# Antibody Fv substitutions against a Gfo/Idh/MocA family protein

The target is a Gfo/Idh/MocA family protein from Alphaproteobacteria, possibly just one domain of it.

Target sequence: MTTWGLIGASTIAAEHMIGAFRSNGGQITSVLSADAERAERYAEAHGITRGMTSLEEMLADPGLDAVYISTTNEKHFAQAMAAIAAGKHVLCEKPLATTIGDA

Starting Fv, numbered sequentially along each chain: VH: QVQLVQSGAEVKKPGASVKLSCKASGFTSTLDFISWVRQAPGQGLEWMGEINVVLGDTNYAQKFQGRVTITADTSTSTAYMELSSLRSEDTAVYYCAREEVVIVEGEGIIIMALLASWGQGTLVTVSS VL: DIQMTQSPSSLSASVGDKVTITCHASQGIFGFLAWYQQKPGKAPKPLIYAASTLQSGVPSRFSGGGSGADYTLTISSLQPEDFATYYCQQSLQRTLTFGQGTKVEIK

A model of the two together, with the target as the first chain:
Amino acid sequence: MTTWGLIGASTIAAEHMIGAFRSNGGQITSVLSADAERAERYAEAHGITRGMTSLEEMLADPGLDAVYISTTNEKHFAQAMAAIAAGKHVLCEKPLATTIGDA
Amino acid sequence: QVQLVQSGAEVKKPGASVKLSCKASGFTSTLDFISWVRQAPGQGLEWMGEINVVLGDTNYAQKFQGRVTITADTSTSTAYMELSSLRSEDTAVYYCAREEVVIVEGEGIIIMALLASWGQGTLVTVSS
Amino acid sequence: DIQMTQSPSSLSASVGDKVTITCHASQGIFGFLAWYQQKPGKAPKPLIYAASTLQSGVPSRFSGGGSGADYTLTISSLQPEDFATYYCQQSLQRTLTFGQGTKVEIK
Repeated sequence: MTTWGLIGASTIAAEHMIGAFRSNGGQITSVLSADAERAERYAEAHGITRGMTSLEEMLADPGLDAVYISTTNEKHFAQAMAAIAAGKHVLCEKPLATTIGDA
Repeated sequence: QVQLVQSGAEVKKPGASVKLSCKASGFTSTLDFISWVRQAPGQGLEWMGEINVVLGDTNYAQKFQGRVTITADTSTSTAYMELSSLRSEDTAVYYCAREEVVIVEGEGIIIMALLASWGQGTLVTVSS
Repeated sequence: DIQMTQSPSSLSASVGDKVTITCHASQGIFGFLAWYQQKPGKAPKPLIYAASTLQSGVPSRFSGGGSGADYTLTISSLQPEDFATYYCQQSLQRTLTFGQGTKVEIK
């Protein structure tokens, strides 16, 4: 079973990707938002184990396989590179192009 | 281009340990991972584990958990893999491979590790 | 762990033949798939990543496709240098896994 973390408590994740991950043998154990109350409410609404505010804490989970990034463009590249450095693989919602070009 | 040079062939008895080395031309990024992959004679590829060579974090395949230890020395740009409690079925060629981060735009953006550069392989023979 | 199953395990073909190799993942992997080529006595080398993107320097006769749990490697017209063993590999999970390999032999 693939374990996903959501970086961003987004509408697109809720409308499409949570269902896609679950129907493809995945589980979602965490969601990240800068706002702790938003993270907790989103987690509760979608049956996600934890709402979180710390990217480092999310990425420290040895059980986490991959992350889905749906935050604003300004943060995508840094979040993606942090995830890769922690051994997690990344699926990122477009648009990411302006930050990826720095790589 | 990263070149990976591995240590020479080893002959071991059951119950022993082996420690292999993999020297790269340079490790300087927190994105630098080395994987270890083995291949028994006439068999397929089997991923054993990886290390982030700068940060020191490791991740091991469950089959090898408790028997494999992967380490790295950034000052010499060298990764090591130690496999303990050897048995005859551990006879294999052991490869190190450097992961490269690749980025692909499609319906979403995939960012994944690719085993881009491989060492020449080290034969380990375990026989009684 | 995600199990990767290749089909066929081996095949015989002639120079100029079209060859298709399939790879089935035990769960959907969202295109997190690579293909490798290995010749006898040599280390594997990457051919394709993210299911369909050719590695630099790989001839255009190689192509990859598929989605979800099912992926393909196609060689449109076999050349003498293409006789090798091919492996798929998932990169979705932290634990990477390979298919068992497909040996392409000269007929």

All structures and changes in binding described here are computed predictions, not measurements.

## Round 1: heavy-chain Thr30Asp and Glu99Gln

Thr30 in CDR-H1 only grazes target Ala85, and Glu99 in CDR-H3 has no consistent contact with the target. Together the substitutions give a predicted gain, and both are kept.

Neither new residue touches more than the old one did, although heavy-chain Glu105 now rests against target Lys94. The contacts offer no clear explanation, and neither substitution can be credited alone.

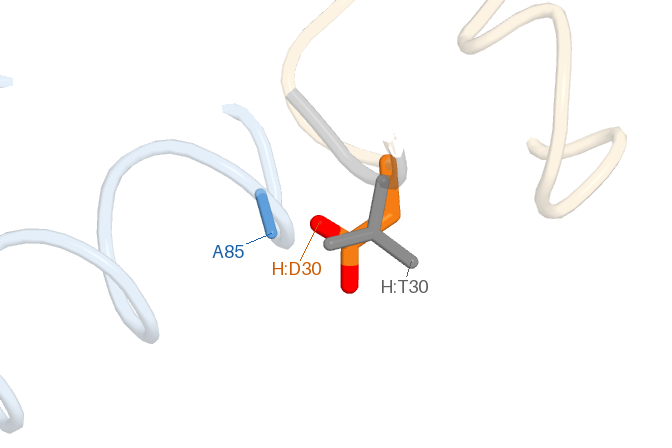
Heavy-chain Thr30Asp near target Ala85, with the old side chain in gray, the new one in orange and the target in blue. In every panel, a dashed line is a polar contact in that particular model; only those that persist from model to model count as bonds in the text.

## Round 2: heavy-chain Ala113Arg

Ala113 in CDR-H3 just brushes target His89. Arginine brings a large predicted gain and joins the best design so far.

It packs against target Ile84 and Gly87 and hydrogen bonds to His89 and the Gly87 backbone. Light-chain Arg94 also adds packing on target Pro62 and Asp65, while the heavy-chain Glu105 contact disappears. Arginine probably suits this spot because its long stem can lie against the helix while its tip reaches polar partners that alanine cannot.

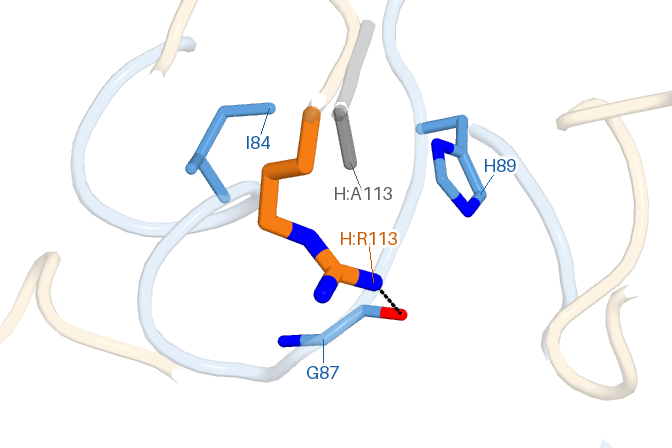
Heavy-chain Ala113Arg with target Ile84, Gly87 and His89.

## Round 3: heavy-chain Leu55Lys

Leu55 in CDR-H2 makes glancing contact with target Ala85. Predicted binding is essentially unchanged with lysine, so leucine stays.

Lysine skims target Ala85 and Ala86 without settling against either. The position seems too peripheral for this change in chemistry to matter.

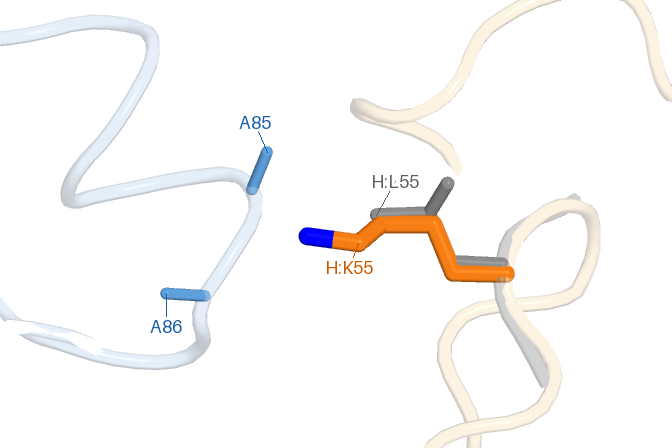
Heavy-chain Leu55Lys beside target Ala85 and Ala86.

## Round 4: light-chain Phe32Gly

Phe32 in CDR-L1 lies across target strand residues His89, Val90 and Leu91. The result is a predicted loss, and glycine is dropped.

Only a faint contact with target His89 survives at this position. Light-chain Leu92 picks up packing on that histidine, but heavy-chain Arg113 loses its hydrogen bond to it. Removing the ring likely leaves a largely nonpolar patch uncovered.

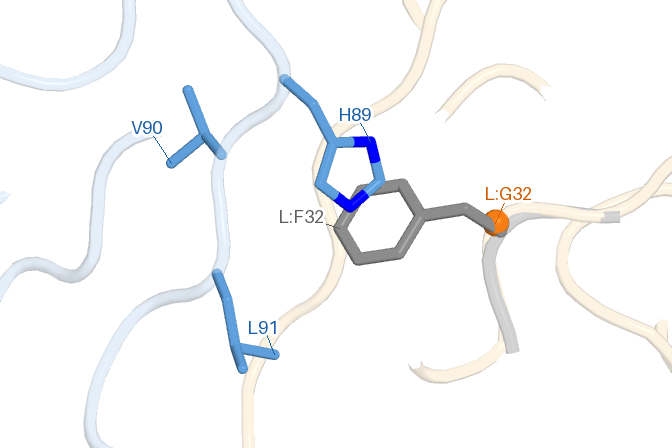
Light-chain Phe32Gly with target His89, Val90 and Leu91.

## Round 5: light-chain Gln93Leu

Gln93 in CDR-L3 hydrogen bonds to target Thr2 and packs against both Thr2 and Asp65. Leucine produces a predicted loss relative to the best design so far and is not kept.

It preserves the packing but cannot make the side-chain hydrogen bond, and neighboring light-chain Arg94 loses packing on target Leu64 and Asp65. Between a threonine and an aspartate, a polar amide is probably the better match.

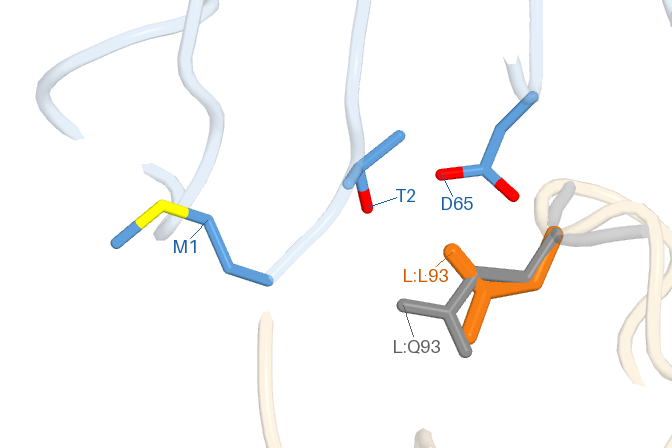
Light-chain Gln93Leu near target Met1, Thr2 and Asp65.

## Round 6: heavy-chain Gly106Ala

Gly106 in CDR-H3 uses its backbone to hydrogen bond to target Lys94. Alanine makes no appreciable difference to predicted binding, and glycine remains.

The bond persists, as it needs no particular side chain. The added methyl group apparently finds nothing to pack against.

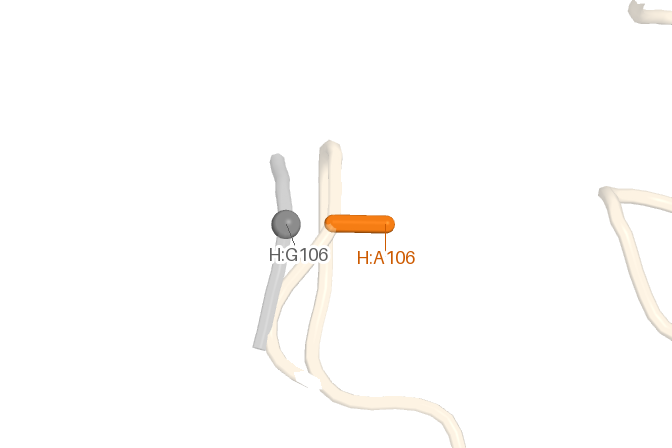
Heavy-chain Gly106Ala, with no target residue near enough to be drawn.

## Round 7: heavy-chain Phe33Asp and light-chain Phe30Trp

Heavy-chain Phe33 in CDR-H1 covers target Ala85 and Gly87, while light-chain Phe30 in CDR-L1 sits among target Trp4, Ala20, Phe21 and Asn24. A large predicted loss follows, and both substitutions are discarded.

Trp30 keeps the old contacts and adds target Met17, but Asp33 has no lasting contact. Heavy-chain Leu31 and Ile111 also lose packing on the target helix spanning Met81 to Ala85, though heavy-chain Val101 gains some. Weaker coverage of that helix is a plausible cause, but this round cannot divide the blame.

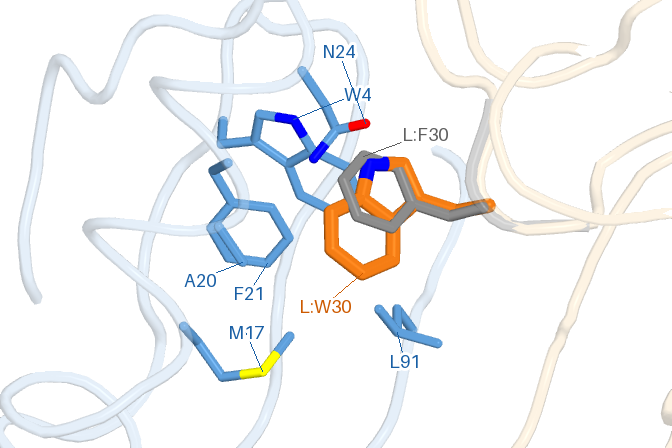
Light-chain Phe30Trp among target Trp4, Met17, Ala20, Phe21, Asn24 and Leu91.

## Round 8: heavy-chain Gly108Leu

Gly108 in CDR-H3 lies at the fringe of contact with target Leu91 and Cys92. Leucine yields a predicted gain and is carried forward.

The new side chain packs against target Met17, Tyr68, Leu91 and Glu93, and heavy-chain Ile103 now reaches target Leu96. Leucine probably fills a mostly hydrophobic space between helix and strands that glycine leaves empty.

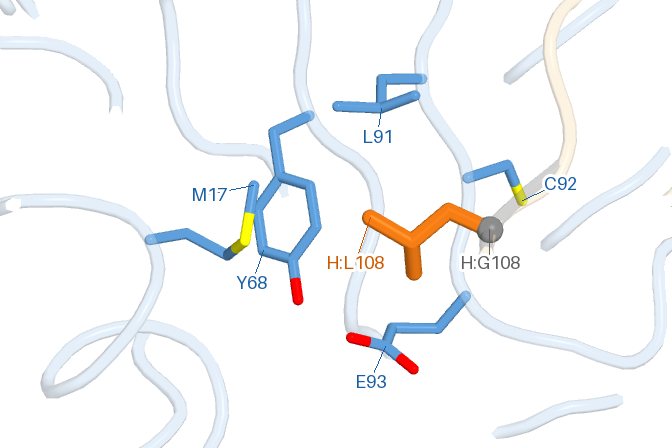
Heavy-chain Gly108Leu with target Met17, Tyr68, Leu91, Cys92 and Glu93.

## Round 9: heavy-chain Ile109Thr and light-chain Gln93Ile

Heavy-chain Ile109 in CDR-H3 pairs backbone to backbone with target Cys92 and packs on Cys92, Lys94, Pro95 and Leu96. Light-chain Gln93 now hydrogen bonds to the target Met1 backbone as well as Thr2. This pair comes out as a predicted loss, so neither is adopted.

Thr109 holds on to target Cys92 alone, and heavy-chain Ile103 and Ile111 lose target Leu96. Ile93 still packs but forms neither hydrogen bond, echoing leucine in round 5. Either reduced hydrophobic cover or the missing polar contacts could be responsible, or both.

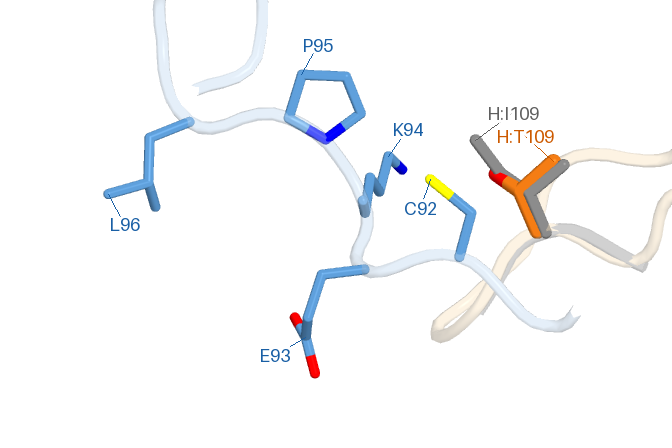
Heavy-chain Ile109Thr alongside target Cys92, Glu93, Lys94, Pro95 and Leu96.

## Round 10: light-chain Phe32Lys

Phe32 again starts out against target His89, Val90 and Leu91. With lysine, the predicted loss is large, and phenylalanine is retained.

Lysine packs on target His89 and Leu91 and even hydrogen bonds to the Val90 backbone. However, heavy-chain Leu108 loses target Leu91, and heavy-chain Ile111 loses target Met81 and Leu96. Taken with glycine, this suggests the site needs a broad nonpolar side chain. Burying a charge may explain why lysine fares worse.

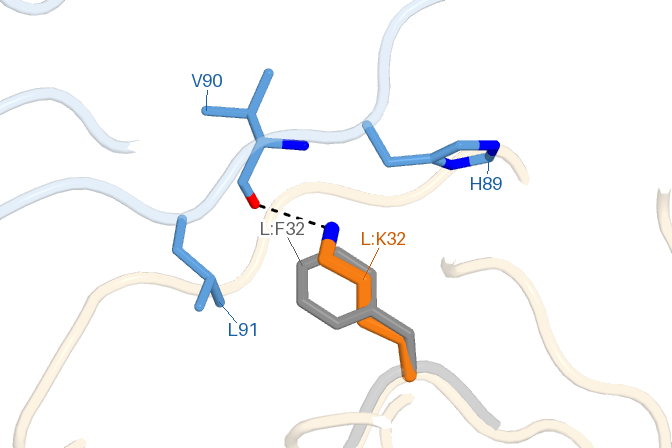
Light-chain Phe32Lys against target His89, Val90 and Leu91.

## Round 11: light-chain Arg94Ile

Arg94 in CDR-L3 packs on target Leu64, Asp65 and Lys88 and makes a backbone hydrogen bond to Asp65. Its positive charge sits close to that of Lys88. The prediction hardly moves with isoleucine, so arginine stays.

Ile94 keeps the backbone bond and the packing on target Leu64 and Asp65. Relief from charge repulsion may offset the lost Lys88 contact, or both effects may simply be small.

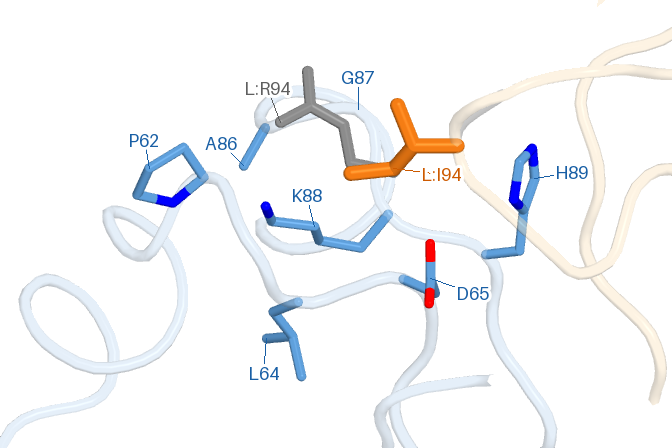
Light-chain Arg94Ile near target Pro62, Leu64, Asp65 and Ala86 through His89.

## Round 12: heavy-chain Phe33Asp

This time Phe33, which rests on target Ala85 and Gly87, is replaced on its own. Aspartate causes a predicted loss and is set aside.

As in round 7, it finds no stable contact, heavy-chain Leu31 loses target Ile84 and Ala85, and heavy-chain Ile111 loses target Met81. A short, charged side chain seems a poor cover for this nonpolar helix end. The larger loss in round 7 hints that light-chain Phe30Trp also did harm, although that design lacked heavy-chain Leu108.

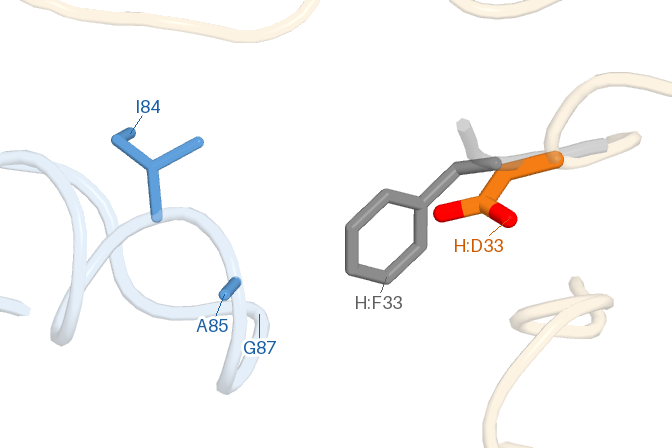
Heavy-chain Phe33Asp with target Ile84, Ala85 and Gly87.

## Round 13: light-chain Gly28Trp

Gly28 in CDR-L1 is only lightly in touch with target Asn24. Tryptophan comes out level with the best design so far in predicted binding and is not taken up.

Trp28 packs on target Asn24 and hydrogen bonds to it, including backbone to backbone. Meanwhile, light-chain Phe30 loses target Ala20 and Asn24, so the new contacts appear to come at a neighbor's expense.

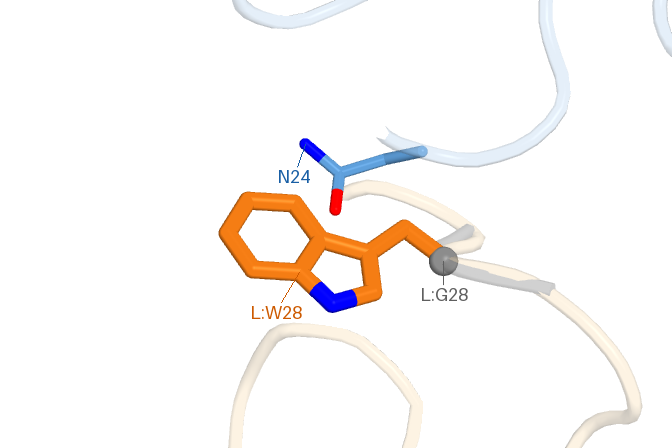
Light-chain Gly28Trp beside target Asn24.

## Round 14: heavy-chain Met112Ile

Met112 in CDR-H3 scarcely reaches target His89. Neither a gain nor a loss is predicted for isoleucine, and methionine is kept.

Ile112 packs on the histidine, but heavy-chain Arg113 stops hydrogen bonding to it. The two effects may roughly cancel.

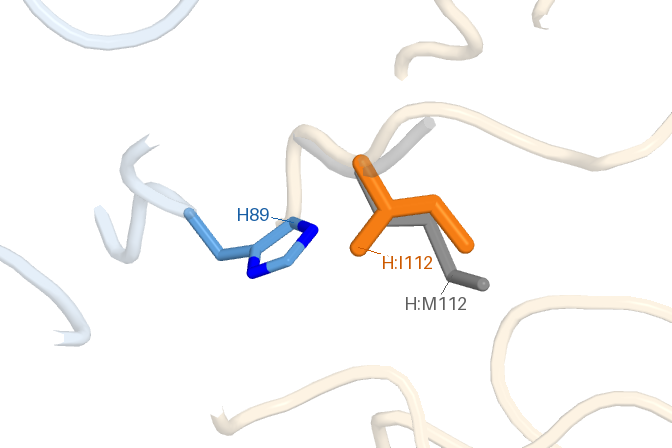
Heavy-chain Met112Ile next to target His89.

## Round 15: heavy-chain Ile109Phe

Ile109 has its backbone pairing with target Cys92 and its packing on Cys92, Lys94, Pro95 and Leu96. Phenylalanine leaves predicted binding about where it was, so isoleucine remains.

All those contacts survive, suggesting that either bulky hydrophobic residue can do the job. Heavy-chain Glu105 gains a salt bridge to target Lys94 and heavy-chain Leu108 adds packing on target Cys92, with no evident benefit.

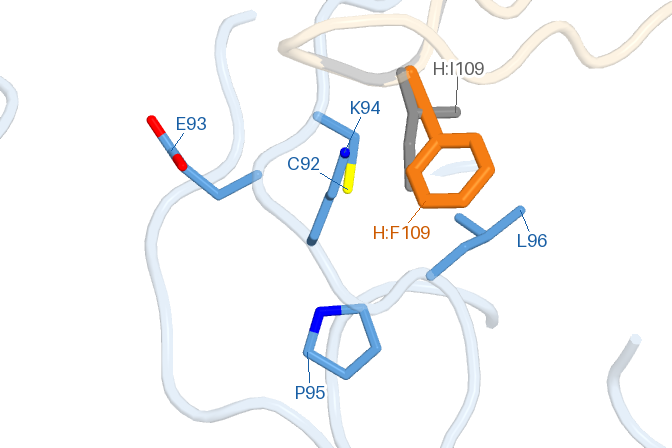
Heavy-chain Ile109Phe alongside target Cys92, Glu93, Lys94, Pro95 and Leu96.

## Round 16: light-chain Leu92Phe

Leu92 in CDR-L3 packs against target Thr2 and Trp4, and its backbone hydrogen bonds to target His89. Here the outcome is a large predicted loss, and phenylalanine is rejected.

The ring still contacts target Thr2 and Trp4, but the backbone bond to His89 now comes from light-chain Gln93 instead. Heavy-chain Arg113 also loses its bond to His89, though that happened without a net penalty in round 14. The bulkier ring probably shifts CDR-L3 out of a snug fit.

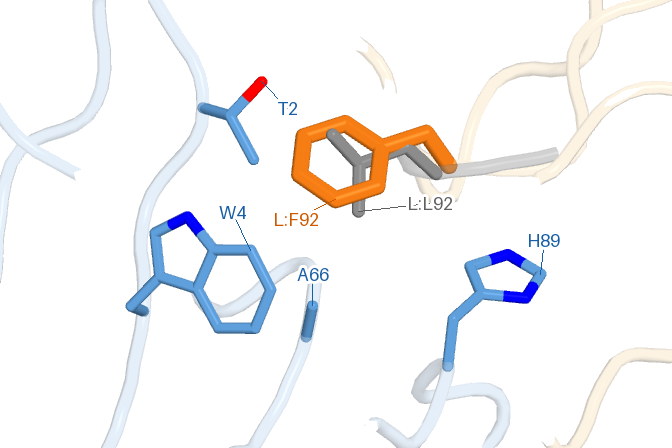
Light-chain Leu92Phe with target Thr2, Trp4, Ala66 and His89.

## Round 17: heavy-chain Phe33Trp

Phe33 once more begins on target Ala85 and Gly87. No meaningful change in binding is predicted for tryptophan, and the best design so far stands.

Trp33 packs on target Ala86 and Gly87 and hydrogen bonds to the Ile84 backbone, while heavy-chain Leu31 gains target Met81. Unlike aspartate, either aromatic ring seems able to cover this helix end.

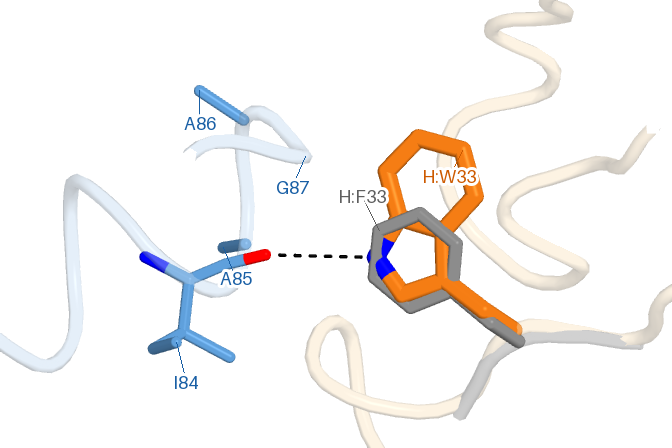
Heavy-chain Phe33Trp with target Ile84, Ala85, Ala86 and Gly87.

## The best design overall

The final design carries heavy-chain Thr30Asp, Glu99Gln, Gly108Leu and Ala113Arg, with the light chain unchanged. It shows a large predicted gain over the start, and its interface is modelled with confidence.

Final sequence: VH: QVQLVQSGAEVKKPGASVKLSCKASGFTSDLDFISWVRQAPGQGLEWMGEINVVLGDTNYAQKFQGRVTITADTSTSTAYMELSSLRSEDTAVYYCARQEVVIVEGELIIIMRLLASWGQGTLVTVSS VL: DIQMTQSPSSLSASVGDKVTITCHASQGIFGFLAWYQQKPGKAPKPLIYAASTLQSGVPSRFSGGGSGADYTLTISSLQPEDFATYYCQQSLQRTLTFGQGTKVEIK

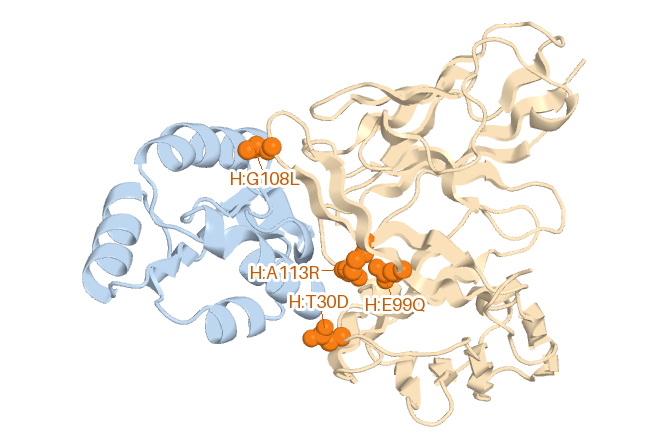
The final complex, with the target in pale blue, the binder in pale orange and the substituted side chains as orange spheres.

## What this target wants from a binder

The predictions favor an interface built around the target strand from His89 to Cys92. Heavy-chain Ile109 and Ile111 pair with its backbone and spread hydrophobic side chains over the neighboring helix and loop, with phenylalanine serving equally well at 109. The clearest predicted gains come from extending small CDR-H3 residues: leucine at heavy-chain 108 toward target Met17, Tyr68 and Leu91, and arginine at 113 toward target Ile84, Gly87 and His89.

Around that core, the predictions favor an aromatic ring at heavy-chain 33, phenylalanine at light-chain 32, leucine at light-chain 92 and glutamine at light-chain 93 to hydrogen bond with target Thr2. Light-chain Phe30 covers the patch around target Trp4 and Phe21, and nothing here argues for enlarging it. Heavy-chain 55, 106 and 112 and light-chain 28 and 94 each tolerate the one alternative tried.

The predictions disfavor putting a charge on the nonpolar patches under heavy-chain 33 and light-chain 32, stripping the ring from light-chain 32, crowding light-chain 92 or making light-chain 93 hydrophobic. An extra contact is not enough in itself, especially when a neighboring residue loses one in exchange.